A glutamate on one of the target's helices marked the site, its charge lying at the rim of a hydrophobic surface of leucines and valines, with an exposed strand edge on the far side. The target was a helix-turn-helix domain-containing protein with this sequence: MNTPAIPKTLPSAEDIALARESGRVLSTVLQTRAETQQIDFHDEKGAVRTVSIPTSALRLLLDVLTEIGQGNAVSIIPIHAELTTQEAADVLNVSRPFLVQLLEKGDIPFHKIGTHRRVRYQDVIAYKNRIDAERRKALDELAAQAQELGMGY

The starting design was a 67-residue minibinder: SNKKYILTRRRGGNIYTADIIRRGDYWYIYIKRNGVELKSKKHRADSDDAEFLALAIGLIVLLAFAQ

Co-folded model of the target and the binder:
């Protein structure tokens, strides 16, 4: 299995337009009560194989197209994916040395496979969410202090 | 490359086909009913997402026409 592709480049304007158009069409397809959609796939020798696609998978596809249509890069990462230190740094948008610092301070759990550090994707995201919440709280406290000073007039 | 995907779906006595073909710098998507072209589109093959989008478009339009 290939390692997760992180980060991806941003979608082109052509990709964005195509994703928006396709998302609108897919939304009409998803108005079905059917739990699966069947298509026939033709191999190189002309043999036909019927494939049943869960409607839930098509809903996930719609979510992907919606993100691309908003101009966002999309990566599909298995929930148990293990990242290299460079991949984890890319997820956090920090340098690799800074990521290694976080690991050594214990801010993000990691383990080693041989000489290489590995970090679970979920643990990287948990750290990101925690830091974003802490920054929001600090901003709220600064705004409250500024309001209190203005009211002292 | 020479990648080609062919999808079909039968509905209401018709055979709908999506041909998704890489040629040069483009992905070409042809939607047909009983061999007659209903719609075609091309998409530049210049990103990691281009093949995925071409396949997704072909599938989505096929499902929409062959409801």
């Amino acid at each position: 299995m290939n390692t997760p592709a992180i980060p991806k480049t941003l979608p082109s304007a052509e990709d964005i337009a195509l994703a928006r158009e396709s998302g609108r069409v897919l939304s009409t397809v998803l108005q079905t009560r059917a739990e699966t959609q069947q298509i026939d796939f033709h191999d190189e020798k002309g043999a036909v194989r019927t494939v049943s696609i869960p409607t839930s998978a098509l809903r996930l596809l719609l979510d992907v197209l919606t993100e691309i249509g908003q101009g966002n890069a999309v990566s599909i990462i298995p929930i148990h994916a293990e990242l290299t230190t460079q991949e984890a740094a890319d997820v956090l948008n920090v340098s690799r040395p800074f990521l290694v610092q976080l690991l050594e301070k214990g801010d993000i759990p990691f383990h080693k496979i041989g000489t290489h550090r590995r970090v679970r994707y979920q643990d990287v995201i948990a750290y990101k969410n925690r830091i974003d919440a802490e920054r929001r709280k600090a901003l709220d406290e600064l705004a409250a202090q500024a309001q209190e000073l203005g009211m002292g007039y | 490359s020479n990648k080609k995907y062919i999808l079909t779906r039968r509905r209401g006595g018709n055979i709908y086909t999506a041909d998704i073909i890489r040629r040069g710098d483009y992905w070409y998507i042809y939607i047909k009913r009983n061999g007659v072209e209903l719609k075609s589109k091309k998409h530049r093959a210049d990103s990691d997402d281009a093949e995925f989008l071409a396949l997704a478009i072909g599938l989505i339009v096929l499902l929409a026409f062959a409801q």

Nothing was measured in a lab; every structure and outcome here was computed. The binder's first strand paired with the target's strand at D40 and H42, its helix lay across the hydrophobic surface, and its fourth strand reached that glutamate, the target's E21.

The first mutant, H43I, changed a histidine in the binder's fourth strand that rested against target E14, D15 and L18 and hydrogen-bonded to D15. The predicted effect was strongly negative. The mutant could not be placed on the target with confidence, so its contacts were unknown. Isoleucine cannot make the histidine's hydrogen bond, and the starting interface may have had too little other support to absorb the loss.

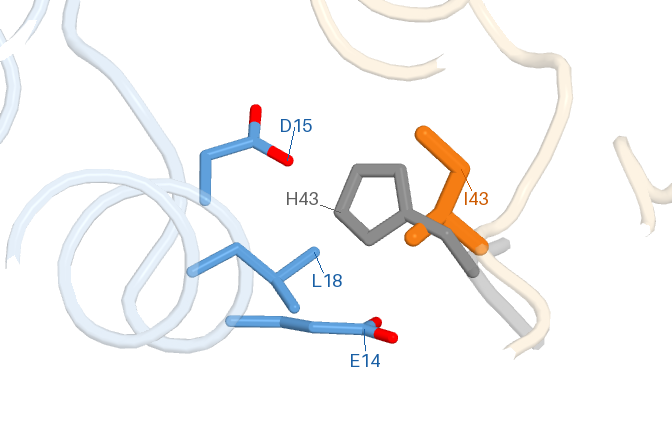
H43I beside target E14, D15 and L18, with the old side chain in gray, the new one in orange and target residues in blue. Only one of the repeated predictions is pictured each time, with dashes for its possible hydrogen bonds; the text counts only contacts that most of the models share.

D49Y replaced an aspartate at the start of the binder's helix that had no lasting contact with the target. Computed binding went up sharply, and this mutant became the running best. The tyrosine hydrogen-bonded to the backbone of target T9 and V74 and lay against P11 and I68. Binder F52 also gained target I68, and binder L53 gained target L18 and A19. The ring probably anchored this end of the helix, covering nonpolar surface while its hydroxyl reached the target's loops.

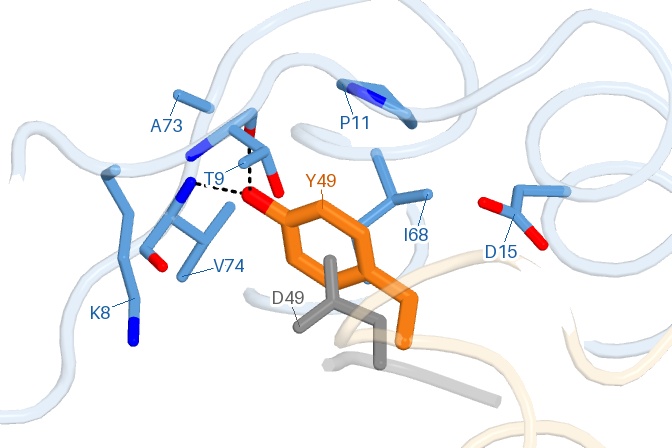
D49Y with target T9, P11, I68 and V74 among the surrounding residues.

Further along the helix, L59I altered a leucine that touched I39 and I53 in the target's strands. The change was predicted to be harmless but brought no gain, and it was not kept. Isoleucine held on to target I39 and lost I53, which suggested some latitude in the shape of this hydrophobic side chain.

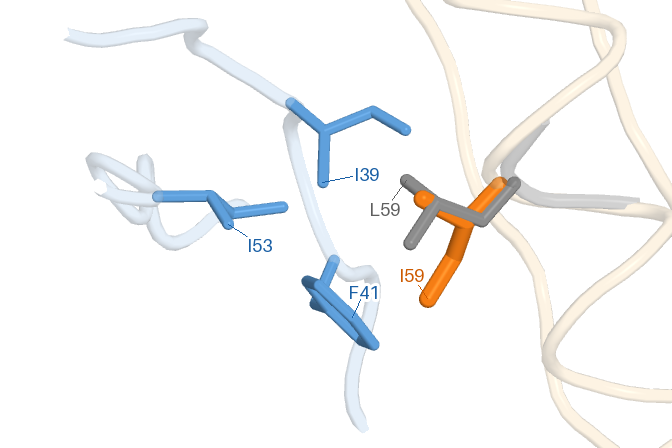
L59I near target I39, F41 and I53.

In the binder's first strand, L7K replaced a leucine that sat against target I39 and F41. This mutant was expected to be a much weaker binder than the running best. The lysine kept target F41 but lost I39, although binder R9 and L63 picked up contact with it. The likely cost was a charge placed on the nonpolar patch beside the paired strands.

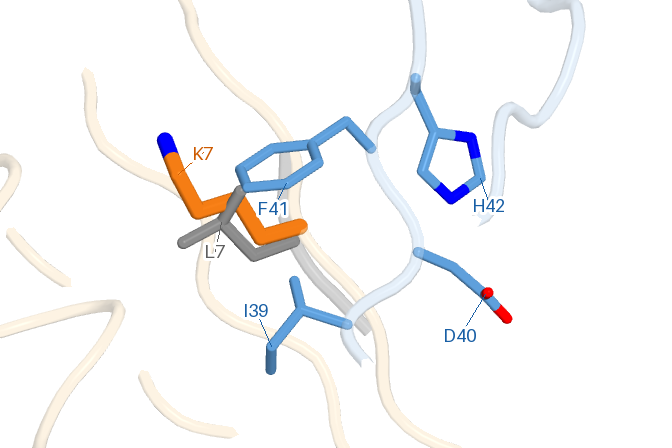
L7K alongside the target strand from I39 to H42.

I60A shortened a helix residue that contacted target S22, V25, L26 and L61. The modelled interface improved, and the change joined D49Y in the running best. Alanine still touched target V25 and L26, while binder A56 gained target L65 and binder I57 gained target E21. The smaller side chain probably let the helix settle more snugly, to the benefit of its neighbours.

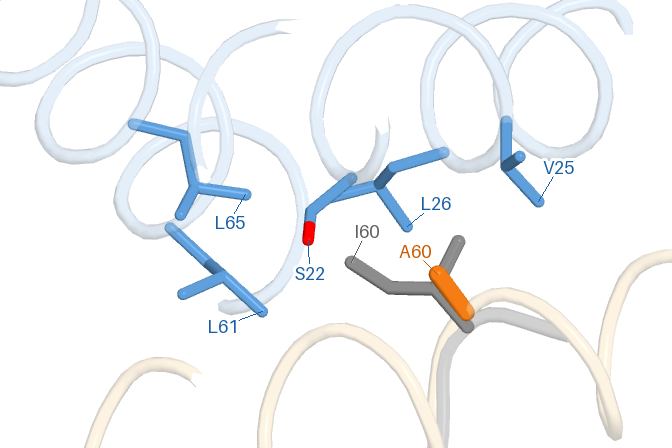
I60A facing target S22, V25, L26, L61 and L65.

One helical turn away, I57Y changed an isoleucine lying on target L18, E21 and S22. It was predicted to be helpful and was carried forward. Tyrosine touched the same residues, but binder K39 now formed a salt bridge with target E21, and binder V61 reached target V25. A broad ring with a polar tip plausibly suited this border between nonpolar and charged surface, though the gain may have come partly through those neighbours.

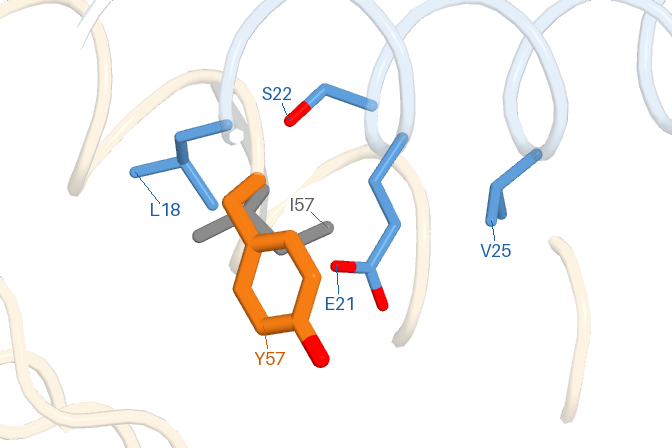
I57Y against target L18, E21, S22 and V25.

D48N removed the charge from a binder loop residue that hydrogen-bonded to target T9. Computed binding held steady, and the running best stayed as it was. Asparagine only grazed T9, so that hydrogen bond seemed to contribute little, as is common for polar contacts that compete with water.

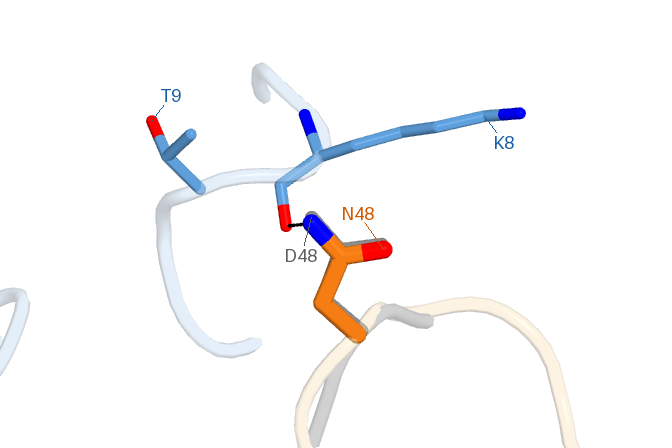
D48N next to target K8 and T9.

A56G took away the methyl group with which the binder's helix touched target L65. The predicted effect was neutral, and alanine was retained. Glycine made no consistent contact with the target, implying that this small patch of packing was dispensable.

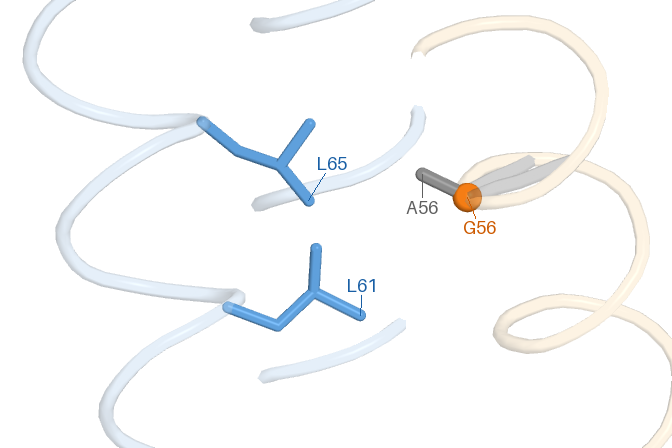
A56G opposite target L61 and L65.

L53K changed a helix leucine nestled against target D15, L18 and A19. The modelled interface deteriorated badly, and the change was dropped. Lysine formed a salt bridge with target D15 and touched I68, but it left L18 and A19, and binder Y49 lost its hold on target T9 and P11. The new charge pair apparently could not repay the lost hydrophobic packing and the disturbance nearby.

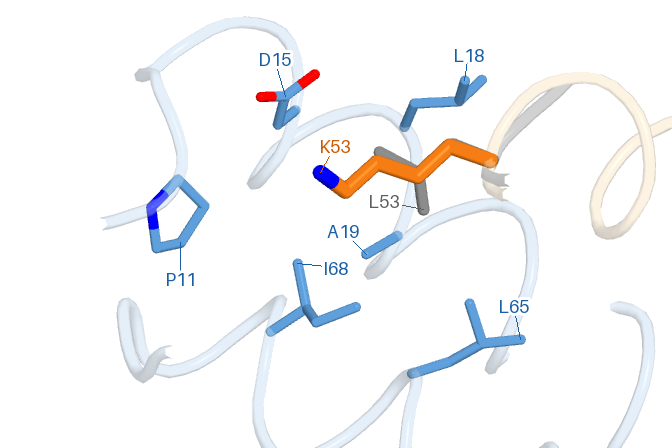
L53K amid target P11, D15, L18, A19 and I68.

H43I was then made in the running best, where the histidine lay against target E14, D15 and L18 and hydrogen-bonded to both acids. Here it was predicted to be harmless, though it was not adopted. Isoleucine kept only target L18. Since the same change had been very damaging in the starting design, D49Y, I60A and I57Y together had probably made the interface less dependent on the histidine.

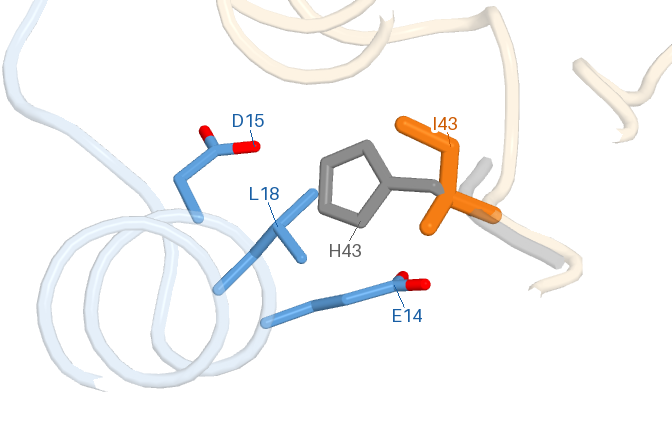
H43I in the running best, with target E14, D15 and L18.

I15T altered a residue in the binder's second strand that made no regular contact with the target. The mutant was expected to bind about as well as the running best and was set aside. Threonine also stayed clear of the target, and binder R9 lost its hydrogen bond to the backbone of target Q38 at no evident cost.

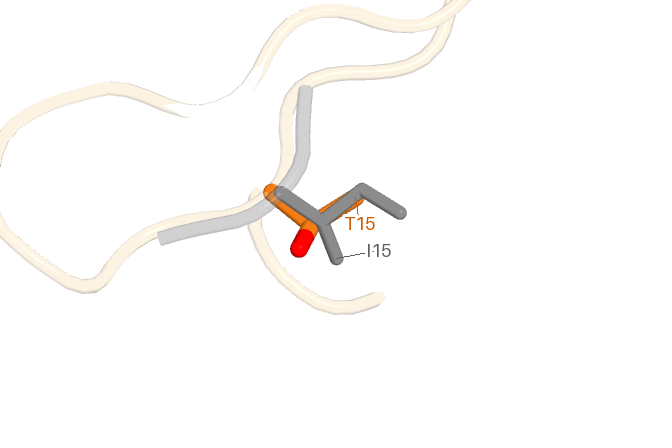
I15T, with no target residue close enough to be drawn.

Y49D restored the starting aspartate in place of the tyrosine, which now hydrogen-bonded to the backbone of target T9 and touched L10, P11 and I68. Computed binding was essentially unchanged, and the running best kept its tyrosine. The aspartate formed a salt bridge with target K8 while sitting near the like charge of target D15. The contacts did not fully explain why so large an earlier gain could be undone freely. Perhaps binder A60 and Y57 now held the helix well enough, with the salt bridge offering some compensation.

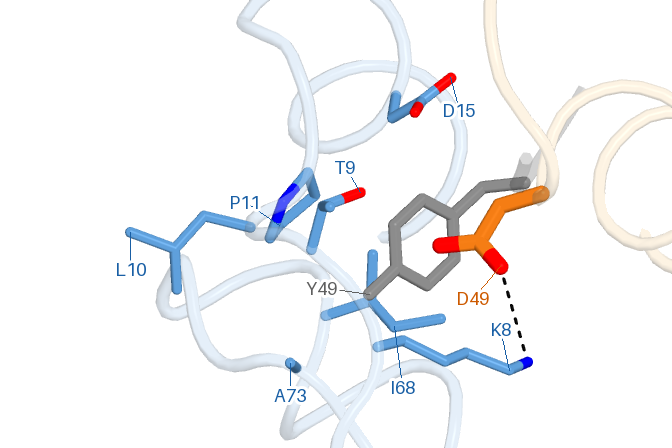
Y49D among target K8, T9, L10, P11, D15 and I68.

A60Y put an aromatic ring where the binder's alanine met target V25 and L26. It was predicted to be severely harmful, so alanine stayed. Tyrosine reached target S22, L26, L61 and L65, but binder K39 lost its salt bridge to target E21, and binder A56 and Y57 lost target L65 and S22, respectively. The ring probably wedged the helices apart. With alanine also favored over isoleucine, this position appeared to have little room.

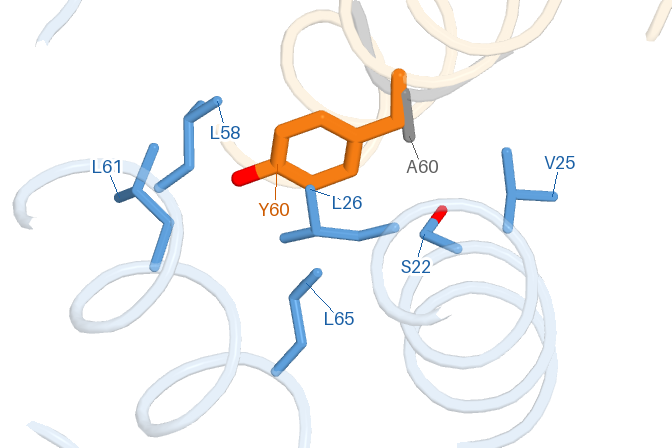
A60Y facing target S22, V25, L26, L58, L61 and L65.

In the fourth strand, K41R exchanged a lysine that leaned on target L18 and formed a salt bridge with E21. The modelled interface was no better or worse, and lysine remained. Arginine made the same contacts, suggesting that either long, positive side chain could serve.

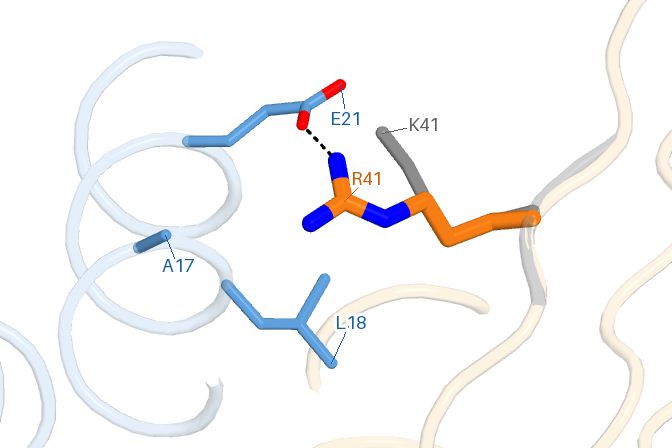
K41R beside target A17, L18 and E21.

R44K changed an arginine that touched target E14 and hydrogen-bonded to it through the binder's backbone. The predicted effect was negligible, and the change was not carried forward. Lysine lost the packing but preserved the hydrogen bond, presumably because a backbone interaction asks little of the side chain.

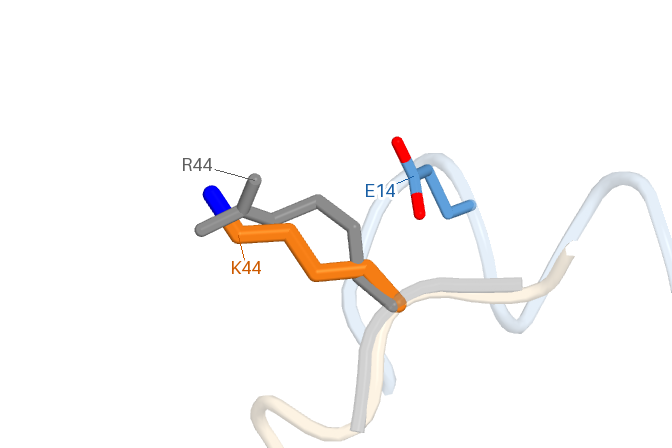
R44K next to target E14.

V61W enlarged a helix residue that contacted target V25. Computed binding stayed level, leaving valine in the running best. Tryptophan kept V25, and both it and binder Y57 hydrogen-bonded to target E21, while Y57 lost target S22. This position seemed to have room for bulk, but extra bonds to an already paired glutamate apparently added little.

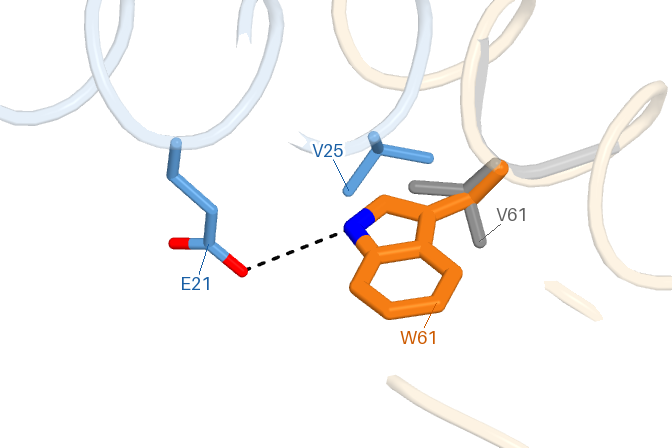
V61W near target E21 and V25.

The best design overall carried D49Y, I57Y and I60A and was expected to be a much stronger binder than the start: SNKKYILTRRRGGNIYTADIIRRGDYWYIYIKRNGVELKSKKHRADSDYAEFLALAYGLAVLLAFAQ

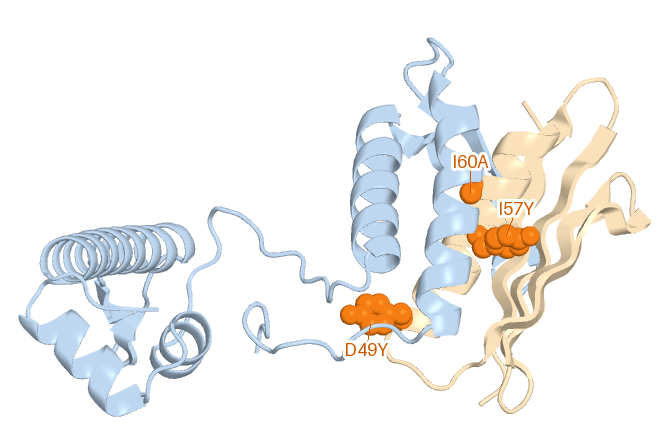
The whole complex, with the target in pale blue, the binder in pale orange and the side chains of binder Y49, Y57 and A60 as orange spheres.

Taken together, the predictions favored a binder that paired a strand with target D40 and H42 and laid a closely fitting, mostly nonpolar helix on the target's helices. They favored hydrophobic side chains at binder position 7, against target I39 and F41, and at binder position 53, against target L18 and A19. Binder position 60 did best with a small residue facing target V25 and L26, and position 57 with tyrosine beside target E21, whose charge was met by binder K39 and K41. Binder F52 and L63 also lay on the hydrophobic surface but were never varied.

Tyrosine at binder position 49 and histidine at 43 mattered greatly in the starting background, yet each could be replaced singly in the best design. The substitutions tried at binder positions 15, 41, 44, 48, 56, 59 and 61 made little difference. What the predictions consistently disfavored was lysine at binder position 7 or 53, even when it gained a salt bridge, and bulk at position 60, even when the larger side chain touched more of the target.